Student: What is the target, and where does the binder sit?

Tutor: It is a helix-turn-helix domain-containing protein from Paracoccaceae. The site spans helices, neighbouring loops and a hydrophobic stretch at the chain's end.

Student: Here is the target: MKNDAVIYVTNHPVTPAAIARHLGICAPMVRPTMGDLGCRMLPGGRYDLAELWRRIWGIDRVPRAWLEAMERPLLSIEAVAEMVGVHSATIRRAGNTRSPKWRLPDHCDLGERTRRYLPLHIEAWLRGEPPEDWLKRQYRPSGPLGLRLRGAGNAQFEVPF

And the starting minibinder, 65 residues long: GLEGMSPEERARYLHEYLAIAVRAVEFSKSEGRPYTPTLRENIAFLRRNLPPEKRRKFIEWLREQ

Here is the predicted structure of the unmutated complex.
């Protein structure tokens, strides 16, 4: 029997420019947005992206093999709508539904009109698969942005025929 | 697209697209909205590329929506 230990990333310092790209916000908004999330600037002017994921998504730590996939830019409502093939208003309203059949994965609101989704959450949702345990919320995200991160149902994309 | 795929890869790829299209149709119907151009293109893609028996079932299902 062979058990390979999963190597987790618990700290991931990145530049403010990388934060801007990941969050889909302009560079001047990085500092105030990170401040609102409680994510302090580290020595050397970097931010810990792993801490950001904990605060937004409640994801405690990320397997190293998945780090690149986690770093991808967050998705706007419009991007999700394009992936699914529906109107963006449909995604906006579905994000507010409490029905497990239609409920999208967690989102965060980074400010007015700045709703974002984690690509891996959307991809799991599209496939109708429960996310892997590490990708699930481990604890309730804190602060006003965390109030928008209610868990998504595992709506199945089963073909009815 | 489908170039260079094994039959198994092609079947999985088409199944995933079919599942997405079915969900998009269900969302559109629940909202009372016409299909987007993207959804129409995805439906056309599936009609061209699904195996005959799956294609027939898909078309029949679409009529019921």
């Amino acid at each position: 029997m062979k058990n390979d230990a999963v190597i987790y990333v618990t700290n991931h310092p990145v530049t403010p420019a990388a934060i801007a790209r990941h969050l889909g916000i302009c560079a001047p908004m990085v500092r105030p947005t990170m401040g609102d999330l409680g994510c302090r600037m580290l020595p050397g002017g970097r931010y810990d992206l792993a801490e950001l994921w904990r605060r937004i998504w409640g994801i405690d730590r990320v397997p190293r093999a998945w780090l690149e996939a986690m770093e991808r830019p967050l998705l706007s409502i419009e991007a999700v709508a394009e992936m699914v093939g529906v109107h963006s208003a449909t995604i906006r309203r579905a994000g507010n539904t409490r029905s497990p059949k239609w409920r999208l994965p967690d989102h965060c609101d980074l400010g007015e009109r700045t709703r974002r989704y984690l690509p891996l959450h959307i991809e799991a949702w599209l496939r109708g698969e429960p996310p892997e345990d590490w990708l699930k919320r481990q604890y309730r995200p804190s602060g006003p942005l965390g109030l928008r991160l209610r868990g998504a149902g595992n709506a199945q994309f089963e073909v009815p025929f | 697209g489908l170039e260079g795929m094994s039959p198994e890869e092609r079947a999985r790829y088409l199944h995933e697209y079919l599942a997405i299209a079915v969900r998009a149709v269900e969302f559109s119907k629940s909202e009372g909205r016409p299909y987007t151009p993207t959804l129409r293109e995805n439906i056309a893609f599936l009609r061209r590329n699904l195996p005959p028996e799956k294609r027939r079932k898909f078309i029949e299902w679409l009529r019921e929506q």

Tutor: Binder helix 1 makes most contacts, the following loop and helix 2 meet target G85, and helix 3 lies against target F161. All structures and binding outcomes here are computed predictions, not measurements.

Student: Any binding penalty from changing the binder's L to P at position 18?

Tutor: None predicted, and no bonus either, so the start remains the running best. In helix 1, L18 touches target V159 and F161; proline keeps only F161. Binder K54 also loses F161, while Y17 gains target R127, perhaps compensating.

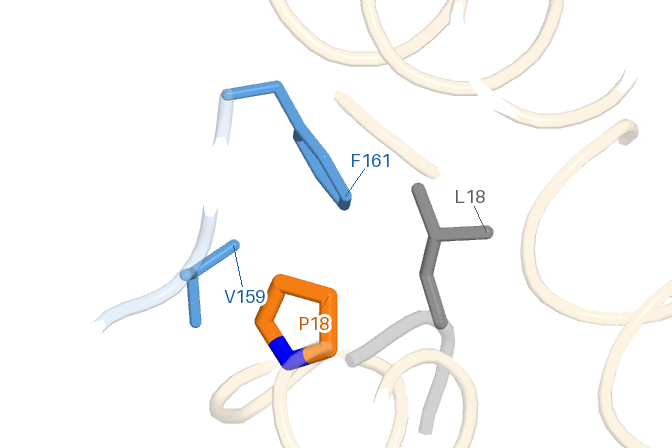
L to P at position 18 by target V159 and F161, with the old side chain gray, the new orange and target residues blue. The close-ups each come from a single predicted structure, whose polar contacts are dashed; the discussion ignores those that don't recur across predictions.

Student: Is E to D at position 31 likely to make the binder stickier?

Tutor: Yes, likely stickier, and this becomes the running best. The shorter acid in helix 1 keeps the salt bridge to target R93 and the packing against T90, and adds a hydrogen bond to T90, which may explain the gain.

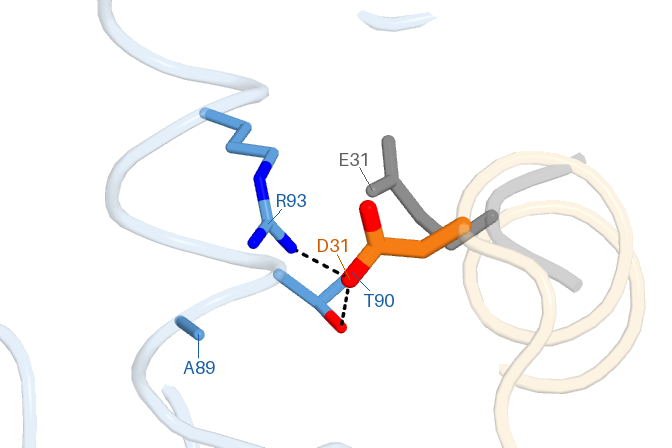
E to D at position 31, near target T90 and R93.

Student: Do R to D at position 33 and T to N at position 38 improve complementarity?

Tutor: No, predicted binding worsens sharply. Loop residue R33 rests on target H87, and T38 in helix 2 on G85. An acid near target R93 looks attractive, but this design has no reliable placement to explain the loss.

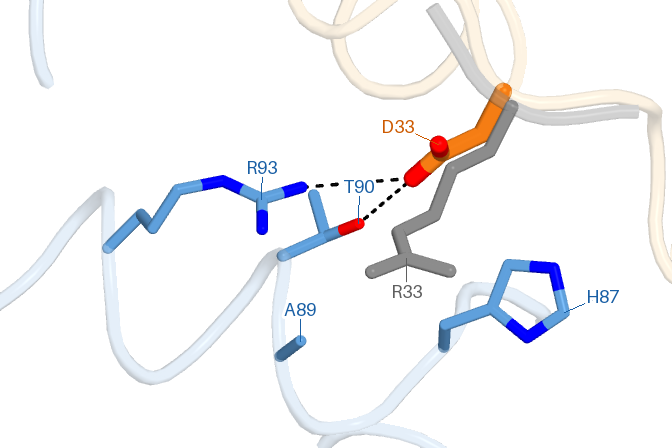
R to D at position 33, near target H87 and R93.

Student: Any penalty from F to I at position 27 with P to K at position 34?

Tutor: Yes, a predicted penalty. F27 in helix 1 nestles against target T90, A94, W102 and W125, while loop residue P34 makes no lasting contact. The new arrangement is uncertain; lost aromatic packing or a looser loop could be responsible.

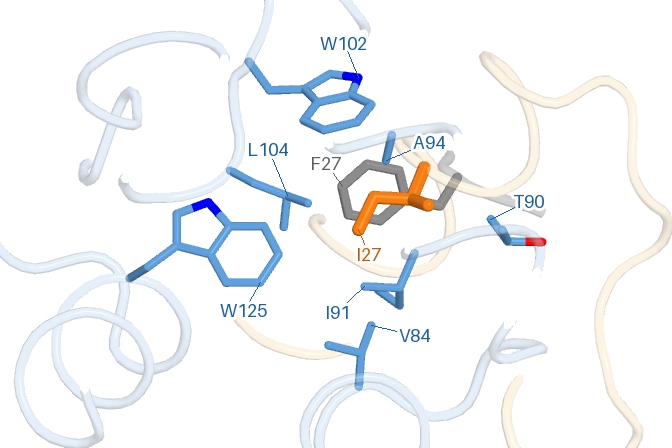
F to I at position 27, among target T90, W102 and W125.

Student: Would R to L at position 23 with T to S at position 36 make it stickier?

Tutor: No, likely less sticky. R23 in helix 1 hydrogen-bonds to the target backbone at W125, and loop residue T36 does so at G85. Leucine's side chain cannot form that bond and serine offers less packing, though the new contacts are unresolved.

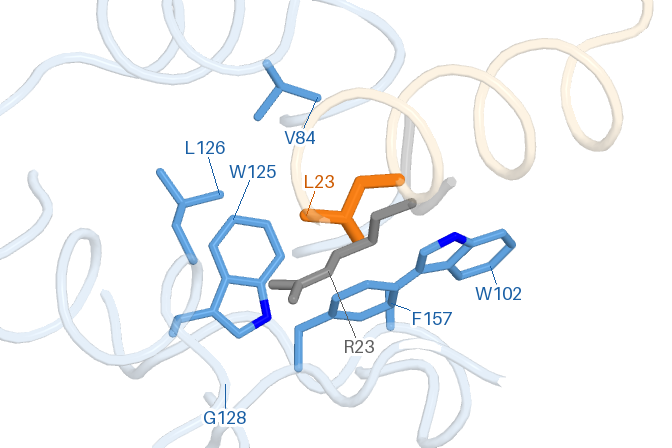
R to L at position 23, beside target W125, L126 and F157.

Student: Does S to L at position 28 improve the fit?

Tutor: No, modelled binding is far worse. S28 in helix 1 only grazes target V86. The design finds no dependable pose, but I suspect leucine is too bulky there.

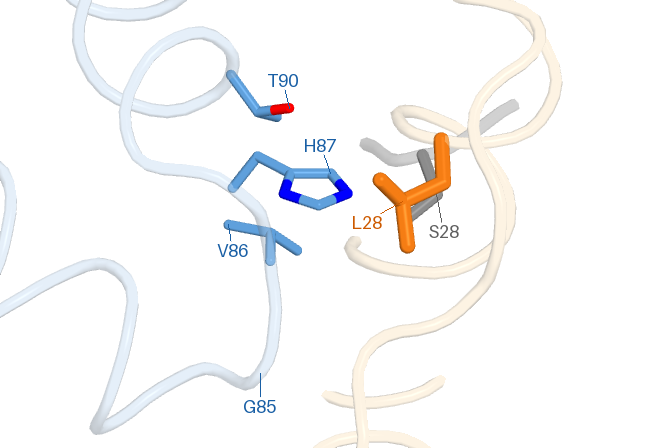
S to L at position 28, near target V86.

Student: Any cost to R to Q at position 23 with F to Y at position 27?

Tutor: Yes, predicted binding weakens, and the placement is unclear. Glutamine may not reach the target's W125 backbone as arginine does, and tyrosine's hydroxyl may sit poorly by target W102 and W125. Either mutation could matter.

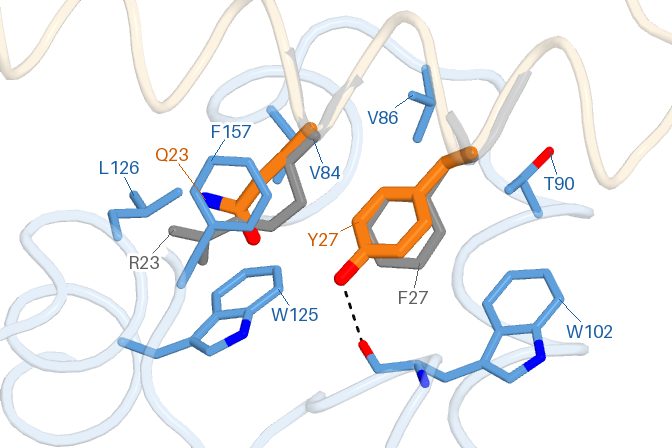
R to Q at position 23 and F to Y at position 27, with target W102, W125 and F157.

Student: Are L to Y at position 18 and A to W at position 24 likely to add stickiness?

Tutor: No, the design is likely far less sticky. L18 meets target V159 and F161, and A24, also in helix 1, sits against V84. Large rings may crowd these contacts, though no trustworthy pose confirms it.

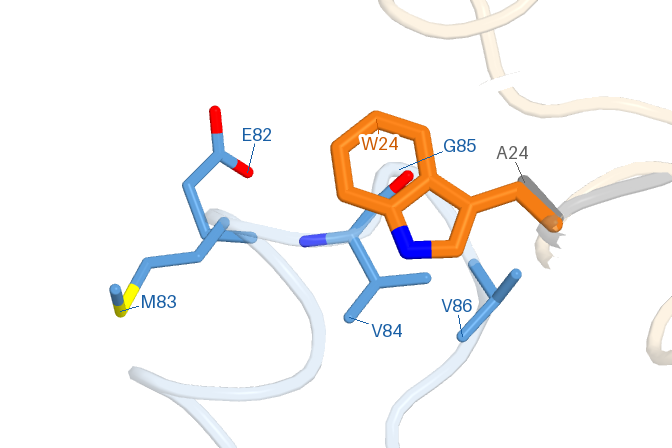
A to W at position 24, overlaid on the earlier pose by target V84.

Student: Do A to K at position 19 and A to S at position 24 improve complementarity?

Tutor: No, predicted binding worsens greatly. These helix 1 alanines touch target F157 and V84 respectively. Both replacements are more polar, but with their contacts undetermined, this design cannot separate their effects.

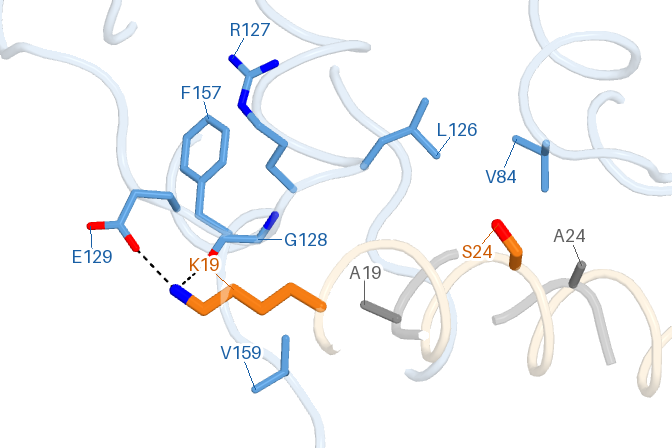
A to K at position 19 and A to S at position 24, with target F157 and V84.

Student: Any penalty from A to P at position 19 with S to G at position 28?

Tutor: Yes, a computed penalty. What becomes of the contacts with target F157 and V86 is uncertain. Proline and glycine both tend to destabilize helices, so helix 1 may suffer.

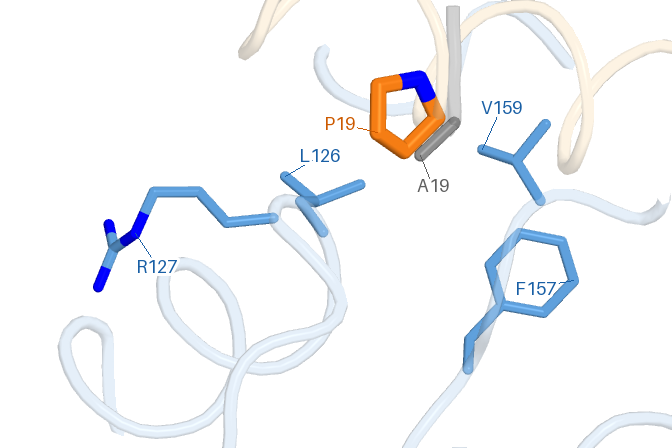
A to P at position 19, near target F157.

Student: Is it stickier with A to S at position 19 and R to K at position 33?

Tutor: No, likely unchanged, so the running best stands. Serine trades packing on target F157 for glancing contacts there and nearby. Lysine, like arginine, lies against target H87 with its positive charge near R93.

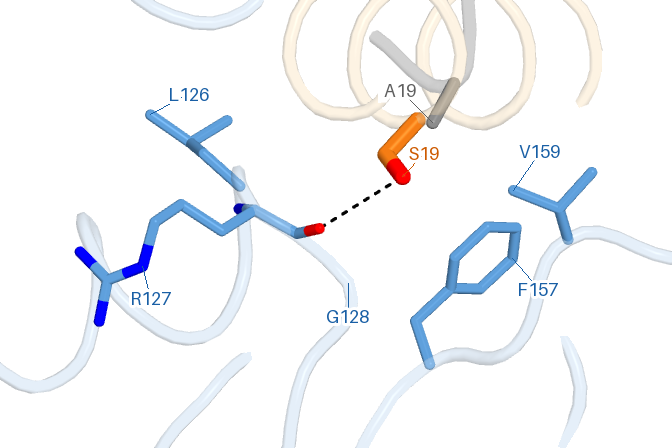
A to S at position 19, near target R127 and F157.

Student: Does A to W at position 24 alone improve the fit?

Tutor: No, predicted binding worsens, with no convincing placement. Alanine's space against target V84 seems too tight for tryptophan. The earlier pairing fares worse still, so tyrosine at binder position 18 may add its own cost.

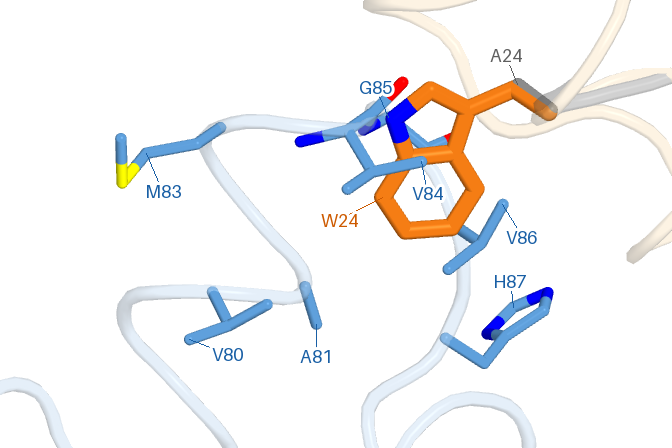
A to W at position 24, overlaid on the earlier pose by target M83, V84 and G85.

Student: Any penalty from E to D at position 26 with K to R at position 57?

Tutor: Yes, a large predicted one. E26 in helix 1 forms a salt bridge with target K101 and touches W102; K57 in helix 3 lies against F161. Both charges are preserved, suggesting that reach or shape matters, but the new geometry is unsettled.

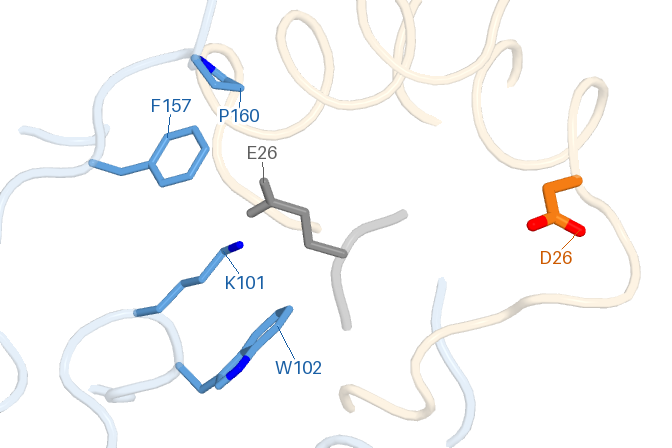
E to D at position 26, overlaid on the earlier pose by target K101 and W102.

Student: Are A to K at position 19 and T to R at position 38 likely to make it stickier?

Tutor: Yes, likely far stickier, and both join D31 in the running best. K19 keeps target F157, adding a hydrogen bond to the R127 backbone and a salt bridge to E158. R38 keeps target G85 and pairs with E82. Both reach acids, so neither gets sole credit. Since lysine is tolerated here, serine at binder position 24 becomes the likelier culprit in their earlier pairing.

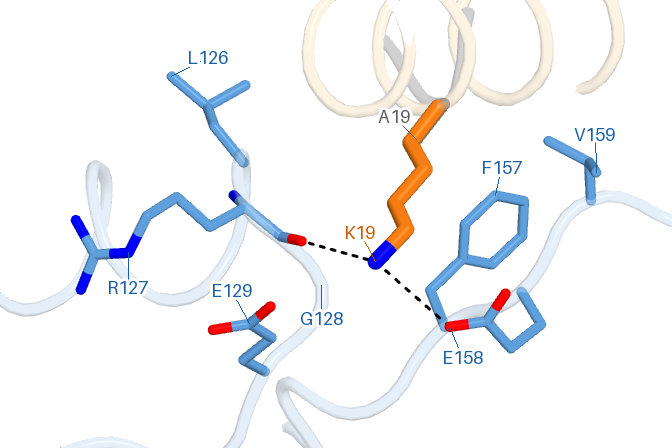
A to K at position 19, with target R127, F157 and E158.

Student: Do D to N at position 31 and R to H at position 33 improve complementarity?

Tutor: No, modelled binding is much worse. N31 loses the hydrogen bond to target T90 and swaps the R93 salt bridge for a hydrogen bond. H33 keeps target H87, gains A89 and hydrogen-bonds to T90. Losing the charge pair plausibly outweighs those additions, though neither mutation is isolated.

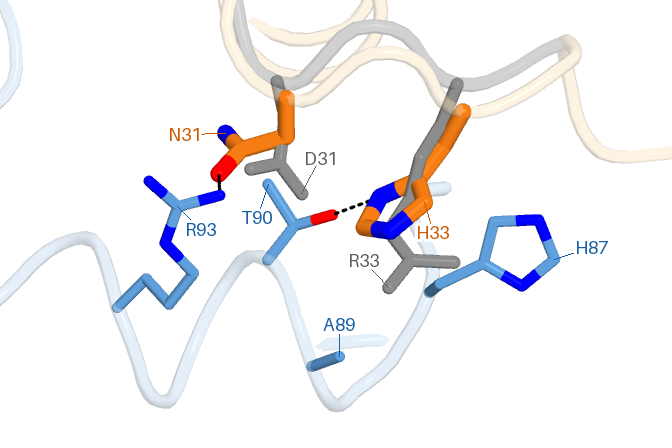
D to N at position 31 and R to H at position 33, with target H87, T90 and R93.

Student: Any penalty from Y to R at position 17 with S to E at position 30?

Tutor: None; it's a predicted bonus, and both helix 1 mutations are kept. E30 gives up serine's hydrogen bond to target W102 but still rests against it, and gains a salt bridge to K101. Binder F27 and D31 gain packing, while V22 loses target V159. Position 17 has no steady contact before or after, so E30 is the more plausible contributor, though that is unproven.

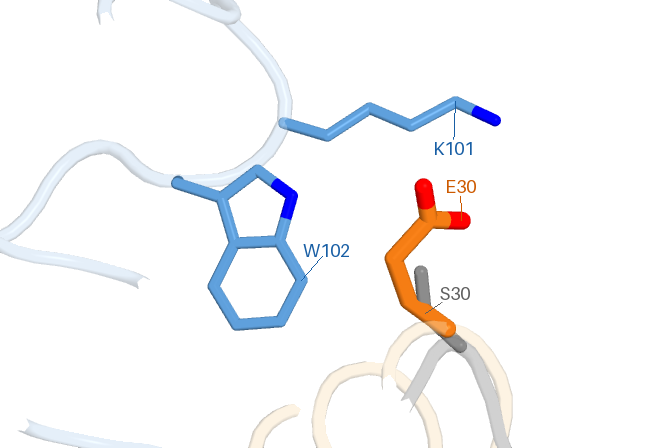
S to E at position 30, beside target K101 and W102.

Student: Which design is best overall?

Tutor: That last one, carrying R17, K19, E30, D31 and R38, is predicted to bind far better than the start: GLEGMSPEERARYLHERLKIAVRAVEFSKEDGRPYTPRLRENIAFLRRNLPPEKRRKFIEWLREQ

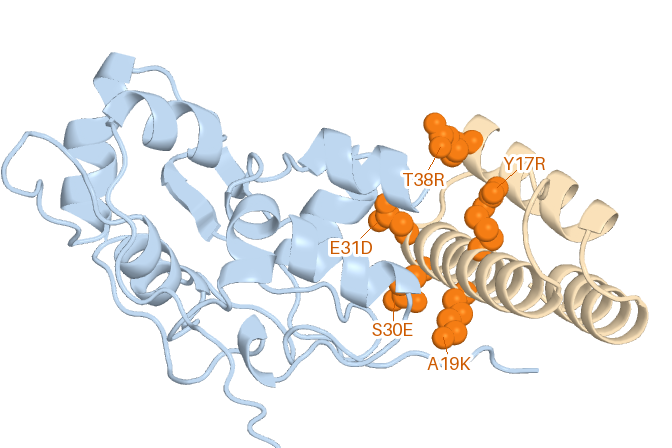
The final complex, with the target pale blue, the binder pale orange and changed side chains as orange spheres.

Student: So what does this target want from a binder?

Tutor: The predictions favor a hydrophobic core edged with matching charges. Binder I20 and a small A24 cover target V84, binder F27 meets target W102 and W125, and binder L18, V22, F58 and W61 surround target F161. Binder K19, R23 and T36 supply hydrogen bonds to the target backbone. Acids at binder positions 30 and 31 pair with target K101 and R93, with aspartate preferred to glutamate at 31, and binder R38 pairs with target E82.

They disfavor bulk at binder positions 24 and 28. Less certainly, because those mutations come in pairs, they also argue against neutralizing D31, shortening E26, or replacing R23 or F27.